Substitutions in a minibinder against a HAD-superfamily hydrolase

An aspartate in a target loop marked the edge of a largely hydrophobic site, meeting the binder through both its charge and its backbone. The target was a HAD-superfamily hydrolase (subfamily IA, variant 3) from Glycocaulis alkaliphilus. All structures and binding changes described here were computed predictions, not laboratory observations.

Target sequence: MSKRIARRCEAPEIALRELQDVVSTQQLITGAMSLSELYEDIRSKHGLNQDYDGFLSEWKKPYSELMPGIDGLIDTLSKCAKLVLLSNVDAYYWPTIEDRHPIISRFDHKVLSFDCGMAKPDPEIYAYTERVAGFLSADCLFLDDKMENIEAAEKRGWSGHCFTSVAAFMNASATP

Starting binder sequence: MTREERRRRRRERLRRRIRELEEELEEDPDDEEAAFAAAVARRFLRLVLADGKDPPDVIIIAI

Here is the predicted structure of the unmutated complex.
Amino acid sequence: MSKRIARRCEAPEIALRELQDVVSTQQLITGAMSLSELYEDIRSKHGLNQDYDGFLSEWKKPYSELMPGIDGLIDTLSKCAKLVLLSNVDAYYWPTIEDRHPIISRFDHKVLSFDCGMAKPDPEIYAYTERVAGFLSADCLFLDDKMENIEAAEKRGWSGHCFTSVAAFMNASATP
Amino acid sequence: MTREERRRRRRERLRRRIRELEEELEEDPDDEEAAFAAAVARRFLRLVLADGKDPPDVIIIAI
């Protein structure tokens, strides 16, 4: 998304860097900043040749491929345990994720950063997740693709496993 | 029911599910859906056992 938006600016490389910097501050995924505020900032500073509706449309376009096998993984795990979704995501992109992943309906609880105003690896989101889903720190397994999120969860007593793809999960160091 | 008993029952259910999928594969070895589900369940069981713990009550995952 950031590259597609930056291409519509007078100085695309500078606009891309600022977009990436703003995204990295977690203001959108915690709801501390609205997408219209980001739009006005980019438009005013970088001459974005696009109205807000066009900007929003570009923001909502999928920017990554679907993870192969994820629906089958979730379906199988849902039969073995309660599932909790814990995602860093903004309110504007979340509908795109929902549309691409019908299997999300199998989750018993959904903890979304934009909805609670907190994001991984903030210790408060892990405490919040325990309260919402009603479980003890020792009774869960956490799958996440970023070690910093895993490490923060482990400080709380969660068991974590770095999860970057279904293929990696299936092949990591285990023998049948 | 105690926490330990609940976790033990989850382990037993997981192993039973694996056996069921393996039996389906014996009858239809080309059942790709059953093969995938069995592989996931076996991997999950091994991950939990390698940590020296019973299967958890809750799995937390990002998409």
């Amino acid at each position: 998304m950031s590259k597609r938006i930056a291409r519509r600016c007078e100085a695309p490389e500078i606009a891309l860097r600022e977009l990436q910097d703003v995204v990295s501050t977690q203001q959108l995924i915690t709801g501390a900043m609205s997408l219209s505020e980001l739009y006005e900032d980019i438009r005013s500073k970088h001459g974005l040749n696009q109205d807000y509706d066009g900007f929003l449309s570009e923001w909502k376009k999928p920017y990554s491929e679907l993870m192969p096998g994820i629906d089958g993984l979730i379906d199988t795990l849902s039969k073995c345990a309660k599932l909790v979704l814990l995602s860093n995501v903004d309110a504007y992109y979340w509908p795109t994720i929902e549309d691409r992943h019908p299997i999300i309906s199998r989750f018993d609880h959904k903890v979304l950063s934009f909805d609670c105003g907190m994001a991984k690896p903030d210790p408060e989101i892990y405490a919040y997740t325990e309260r919402v889903a009603g479980f003890l720190s020792a009774d869960c397994l956490f799958l996440d693709d970023k070690m910093e999120n895993i490490e923060a969860a482990e400080k709380r007593g969660w068991s974590g496993h770095c999860f970057t793809s279904v293929a990696a999960f299936m092949n990591a160091s285990a023998t049948p | 029911m105690t926490r330990e008993e609940r976790r033990r029952r989850r382990r037993e259910r997981l192993r039973r599910r694996i056996r069921e999928l393996e039996e389906e594969l014996e009858e239809d070895p080309d059942d790709e859906e059953a093969a995938f589900a069995a592989a996931v369940a076996r991997r999950f069981l091994r991950l939990v056992l390698a940590d020296g713990k019973d299967p958890p009550d809750v799995i937390i995952i990002a998409i």

The 63-residue binder laid two helices against the target and paired its C-terminal strand with the target strands carrying V84 and L141, beside that aspartate, D139. Below, residues numbered up to 63 are the binder's, and higher numbers are the target's. Each candidate was made from, and compared with, the working design, meaning the best one so far.

For the V58T candidate, binding was expected to be on par with the starting design's. Threonine, branched like valine, kept this strand position's packing against target K82, V84 and F135 and its backbone hydrogen bonds to D139 and L141. The hydroxyl seemed tolerated, but valine stayed.

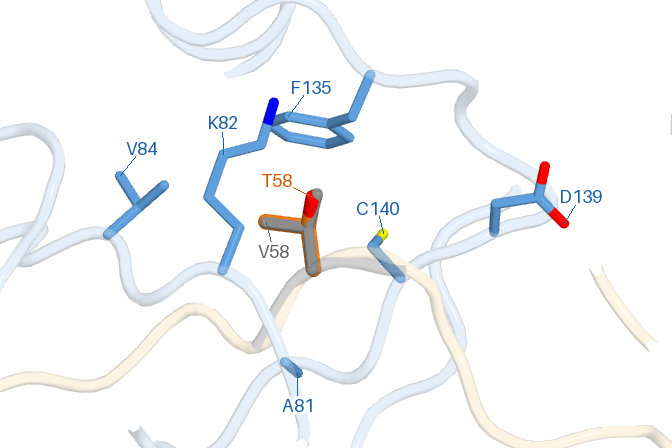
V58T is shown with the old side chain in gray, the new in orange, and target residues including K82, V84 and F135 in blue. In every panel, a dashed line is a polar contact in that particular model; only those that persist from model to model count as bonds in the text.

The R46K candidate was predicted to perform about as well as the working design. On the second helix, arginine only grazed target T175 and P176, and lysine only grazed A174. Little seemed to depend on which positive side chain sat there, and arginine remained.

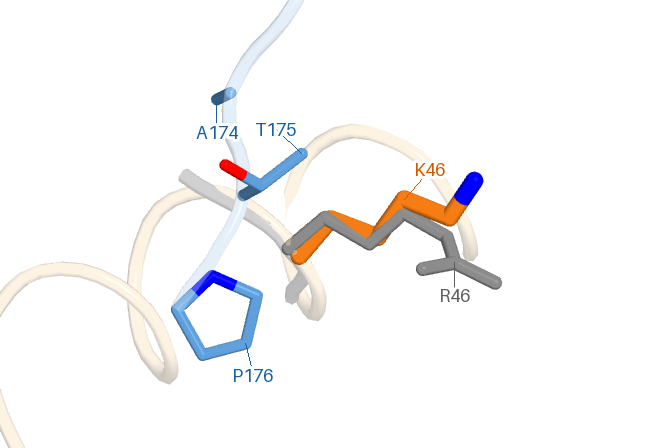
R46K is shown with target A174, T175 and P176.

With D57E, predicted affinity increased. Both versions of this loop residue made backbone hydrogen bonds to target K82 and D139, and both held a negative charge near D139, so the local contacts did not explain the gain. Elsewhere, binder F44 picked up target C80. This candidate became the working design.

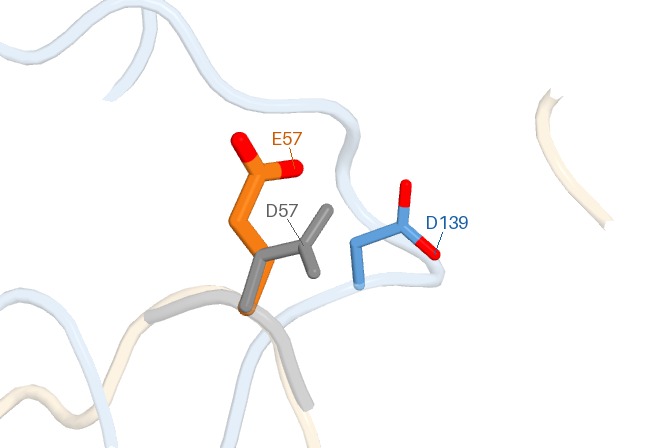
D57E is shown with target D139.

Carrying F44Y, the binder was modelled to attach far more firmly. Tyrosine on the second helix lay against target L77, C80 and L141, as phenylalanine had. Its hydroxyl showed no hydrogen bond to the target, leaving the large gain without a clear cause, although a salt bridge to D139 shifted from binder R3 to R10. F44Y was carried forward.

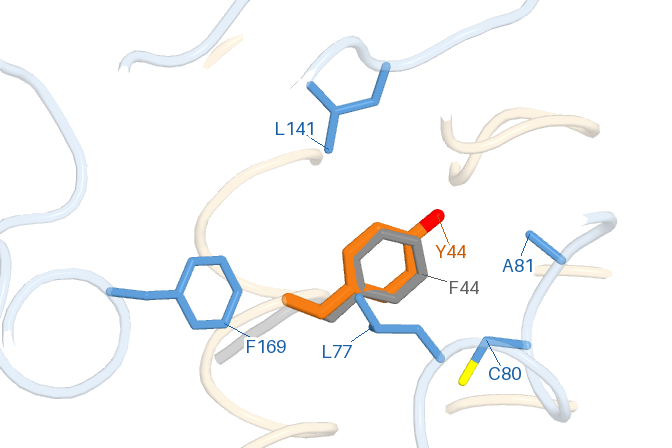
F44Y is shown with target L77, C80, A81, L141 and F169.

What R7Y did to computed binding was reduce it sharply. Arginine on the first helix had formed a salt bridge with target D139 and a hydrogen bond to the A138 backbone. Tyrosine touched D139 and hydrogen-bonded to it, but a neutral ring probably could not replace the charge pairing. Arginine stayed.

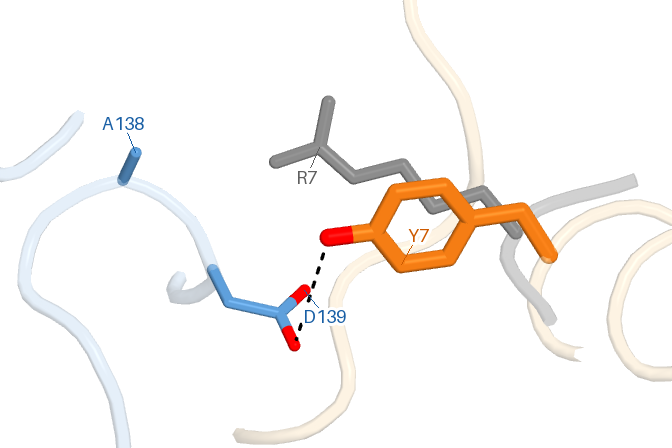
R7Y is shown with target A138 and D139.

The candidate combining A37F and V58Q showed greatly reduced predicted binding. On the second helix, phenylalanine rested against target T76 and K79, where alanine had only brushed T76. In the strand, glutamine lost valine's contact with target V84 and its backbone bond to D139. Poorer strand pairing was a plausible cause, but the substitutions' effects could not be separated, and neither was kept.

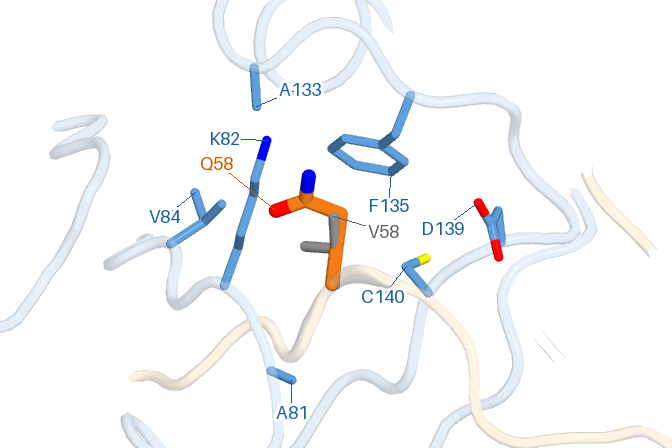
V58Q is shown with target residues including K82, V84, F135 and D139.

For R43Y, binding was expected to be much weaker than the working design's. Arginine on the second helix had hydrogen-bonded to the backbone of target F169, A172 and S173 while lying against F169 and M170. Tyrosine instead contacted L141, H161 and F169, with a hydrogen bond to H161. The rigid ring may have displaced the binder, since its R7 and R10 also lost bonds to target A138 and D139, respectively. The candidate was dropped.

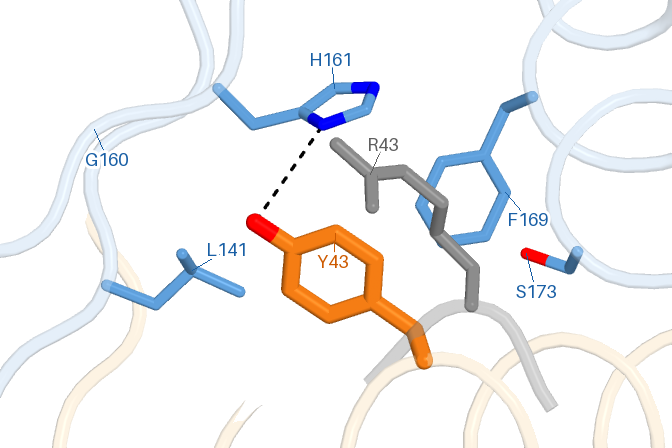
R43Y is shown with target L141, H161, F169 and S173, with the old binder laid onto the new pose.

The I60V candidate was predicted to perform far worse. Isoleucine in the strand had nestled among target V84, L86, F135, C140, F142 and W158. Valine, one carbon smaller, preserved the backbone bonds to L141 and L143 but no longer reached V84, probably leaving this hydrophobic pocket underfilled. Isoleucine was retained.

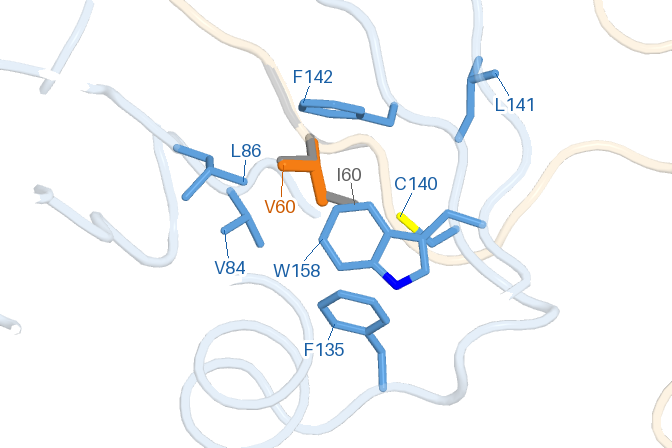
I60V is shown with target residues including V84, L86, F142 and W158.

With R43G, computed affinity rose. Glycine gave up arginine's hydrogen bonds and scarcely met target F169, but binder F36 and A39 gained contact with M170, and binder Y44 with F169. Removing the side chain may have let the helix settle closer, which would also fit the poor result with bulky tyrosine. R43G joined the working design.

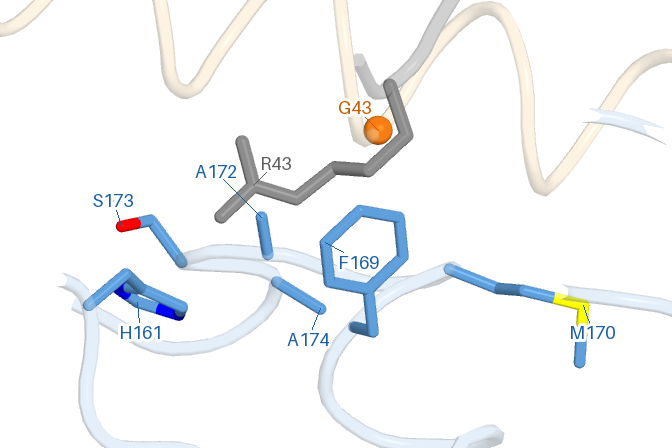
R43G is shown with target residues including F169, M170, A172 and S173.

Carrying L14N and A62S, the binder was predicted to attach much less firmly. Position 14, on the first helix, only skimmed the target near C80 before and after. In the strand, serine kept the backbone bond to target L143 and exchanged alanine's packing against D144 for a hydrogen bond to K120. Asparagine might have destabilized the helix, or serine might have been costly to bury, but the pair left this open. Both were discarded.

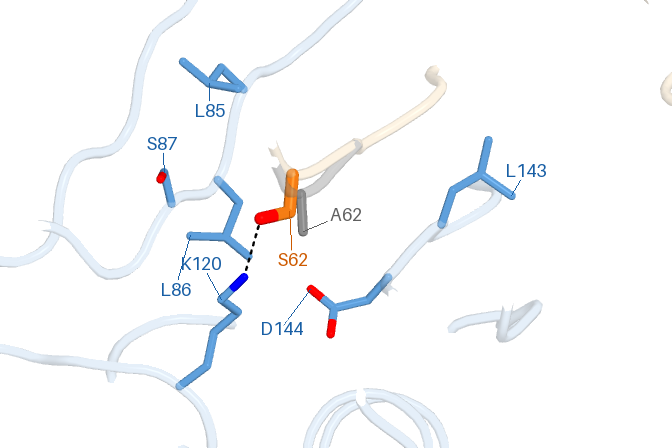
A62S is shown with target residues including K120, L143 and D144.

The effect of I60W on modelled binding was a large reduction. Tryptophan made only glancing contact with target V84, L86 and L143, losing both isoleucine's snug packing and its backbone bonds to L141 and L143. Together with I60V, this suggested a pocket with a narrow size preference. Isoleucine again stayed.

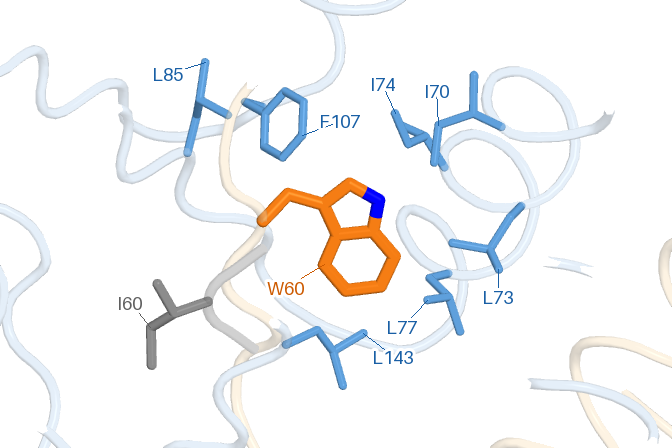
I60W is shown with target residues including L73, L77, L85 and L143, with the old binder laid onto the new pose.

The I61F candidate showed reduced predicted binding. On the strand's other face, isoleucine had touched target L83 and F107. Phenylalanine kept F107 and the backbone bonds to V84 and L86, but left L83 for L73, I74, L77 and L143. Despite its wider reach, the ring may have crowded this space, and it was not adopted.

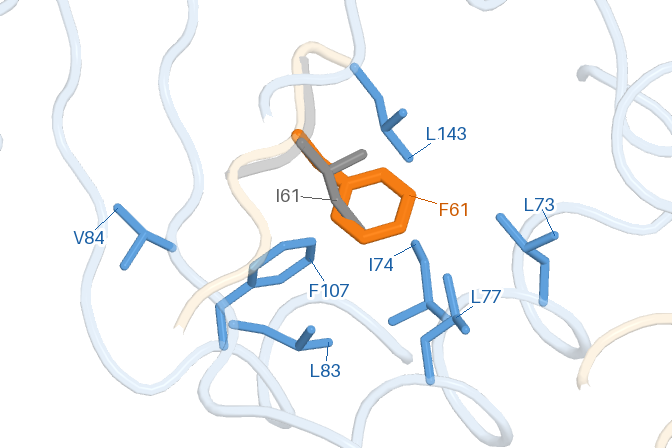
I61F is shown with target residues including L73, L77, L83 and F107.

For R17F together with E57P, binding was expected to be stronger. On the first helix, arginine had held a positive charge near target K79, whereas phenylalanine lay against T76, K79 and C80. In the loop, proline kept the backbone bond to target K82 and rested against D139, giving up a hydrogen bond to it. Each substitution removed a likely charge repulsion, so either could have helped. Both entered the working design.

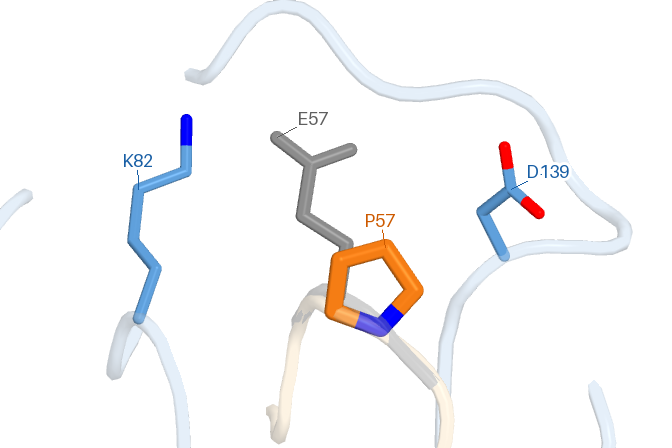
E57P is shown with target K82 and D139.

Tried in this new background, V58T was predicted to perform on par with the working design. Threonine kept valine's contacts with target K82 and F135 and the backbone bond to L141, while losing C140 and the bond to D139. Its similar shape apparently sufficed, but valine remained.

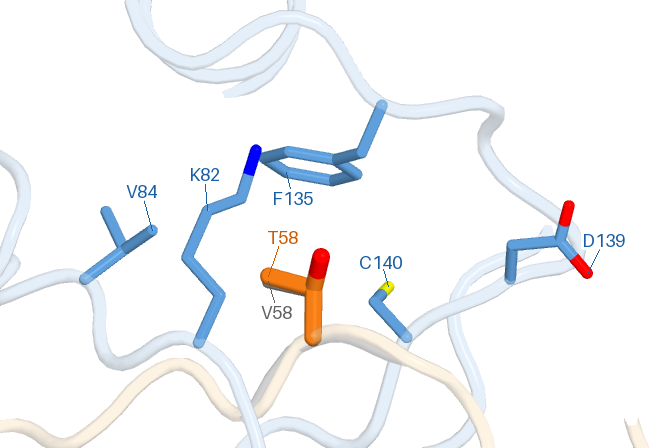
V58T is shown with target K82, V84, F135, D139 and C140.

With D51T, predicted affinity stayed about the same. Neither aspartate nor threonine, late in the second helix, made lasting contact with the target, which probably explained the indifference. The working design was unchanged.

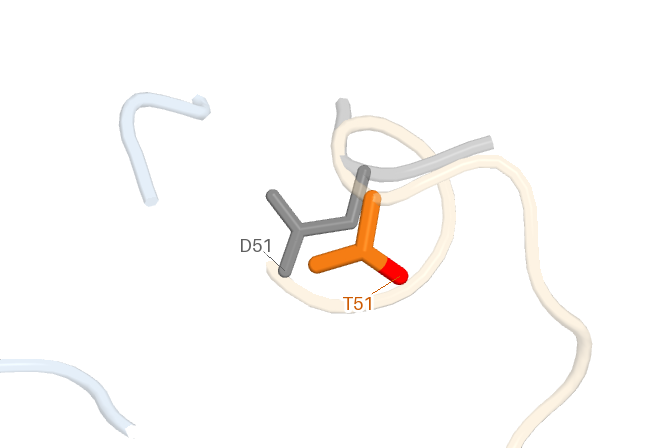
D51T is shown with no target residue close enough to be drawn.

Carrying L47V and P57E, the binder was modelled to attach about as firmly as before. On the second helix, valine added target L141 and F169 to leucine's contact with H161. Glutamate formed a salt bridge with target K82 but returned a negative charge beside D139, where proline had rested. The effects may have been small or may have cancelled, and neither substitution was kept.

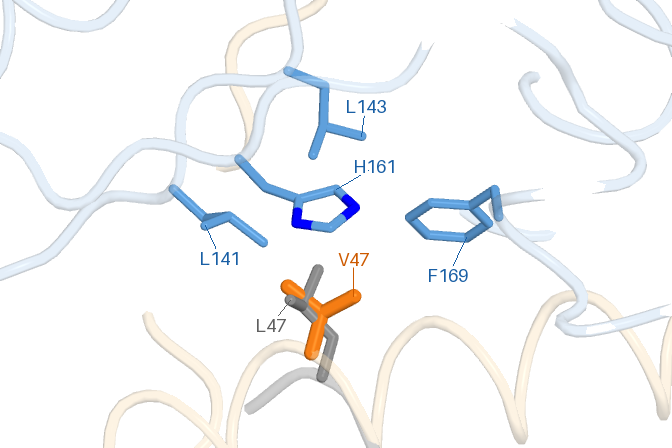
L47V is shown with target L141, L143, H161 and F169.

The best design overall therefore carried R17F, R43G, F44Y and D57P, the last reached by way of glutamate. It was predicted to bind far better than the starting design, with a confidently modelled interface.

Final binder sequence: MTREERRRRRRERLRRFIRELEEELEEDPDDEEAAFAAAVARGYLRLVLADGKDPPPVIIIAI

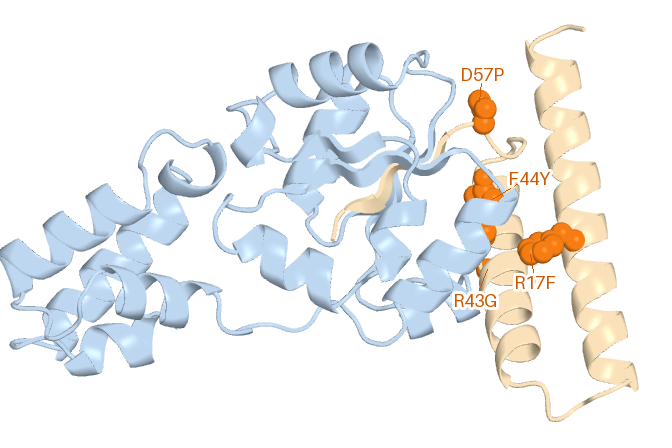
The final complex is shown with the target in pale blue, the binder in pale orange, and side chains that differ from the start as orange spheres.

Against this target, the predictions favored a binder strand at positions 58 to 62 that paired with the target backbone on both sides and carried closely fitted side chains. Position 60 needed isoleucine over either smaller valine or larger tryptophan, position 61 preferred isoleucine to phenylalanine, and position 58 accepted branched valine or threonine. Glutamine at 58 and serine at 62 deserved caution, though each was tried only as part of a pair.

On the binder's helices, the predictions favored arginine at 7 near target A138 and D139, tyrosine at 44 against L77, C80 and L141, and glycine at 43, with hydrophobic neighbors covering F169 and M170. They disfavored tyrosine at 7 or 43. They also favored phenylalanine at 17 together with proline at 57, a pairing that put nonpolar contact in place of like charges beside target K79 and D139.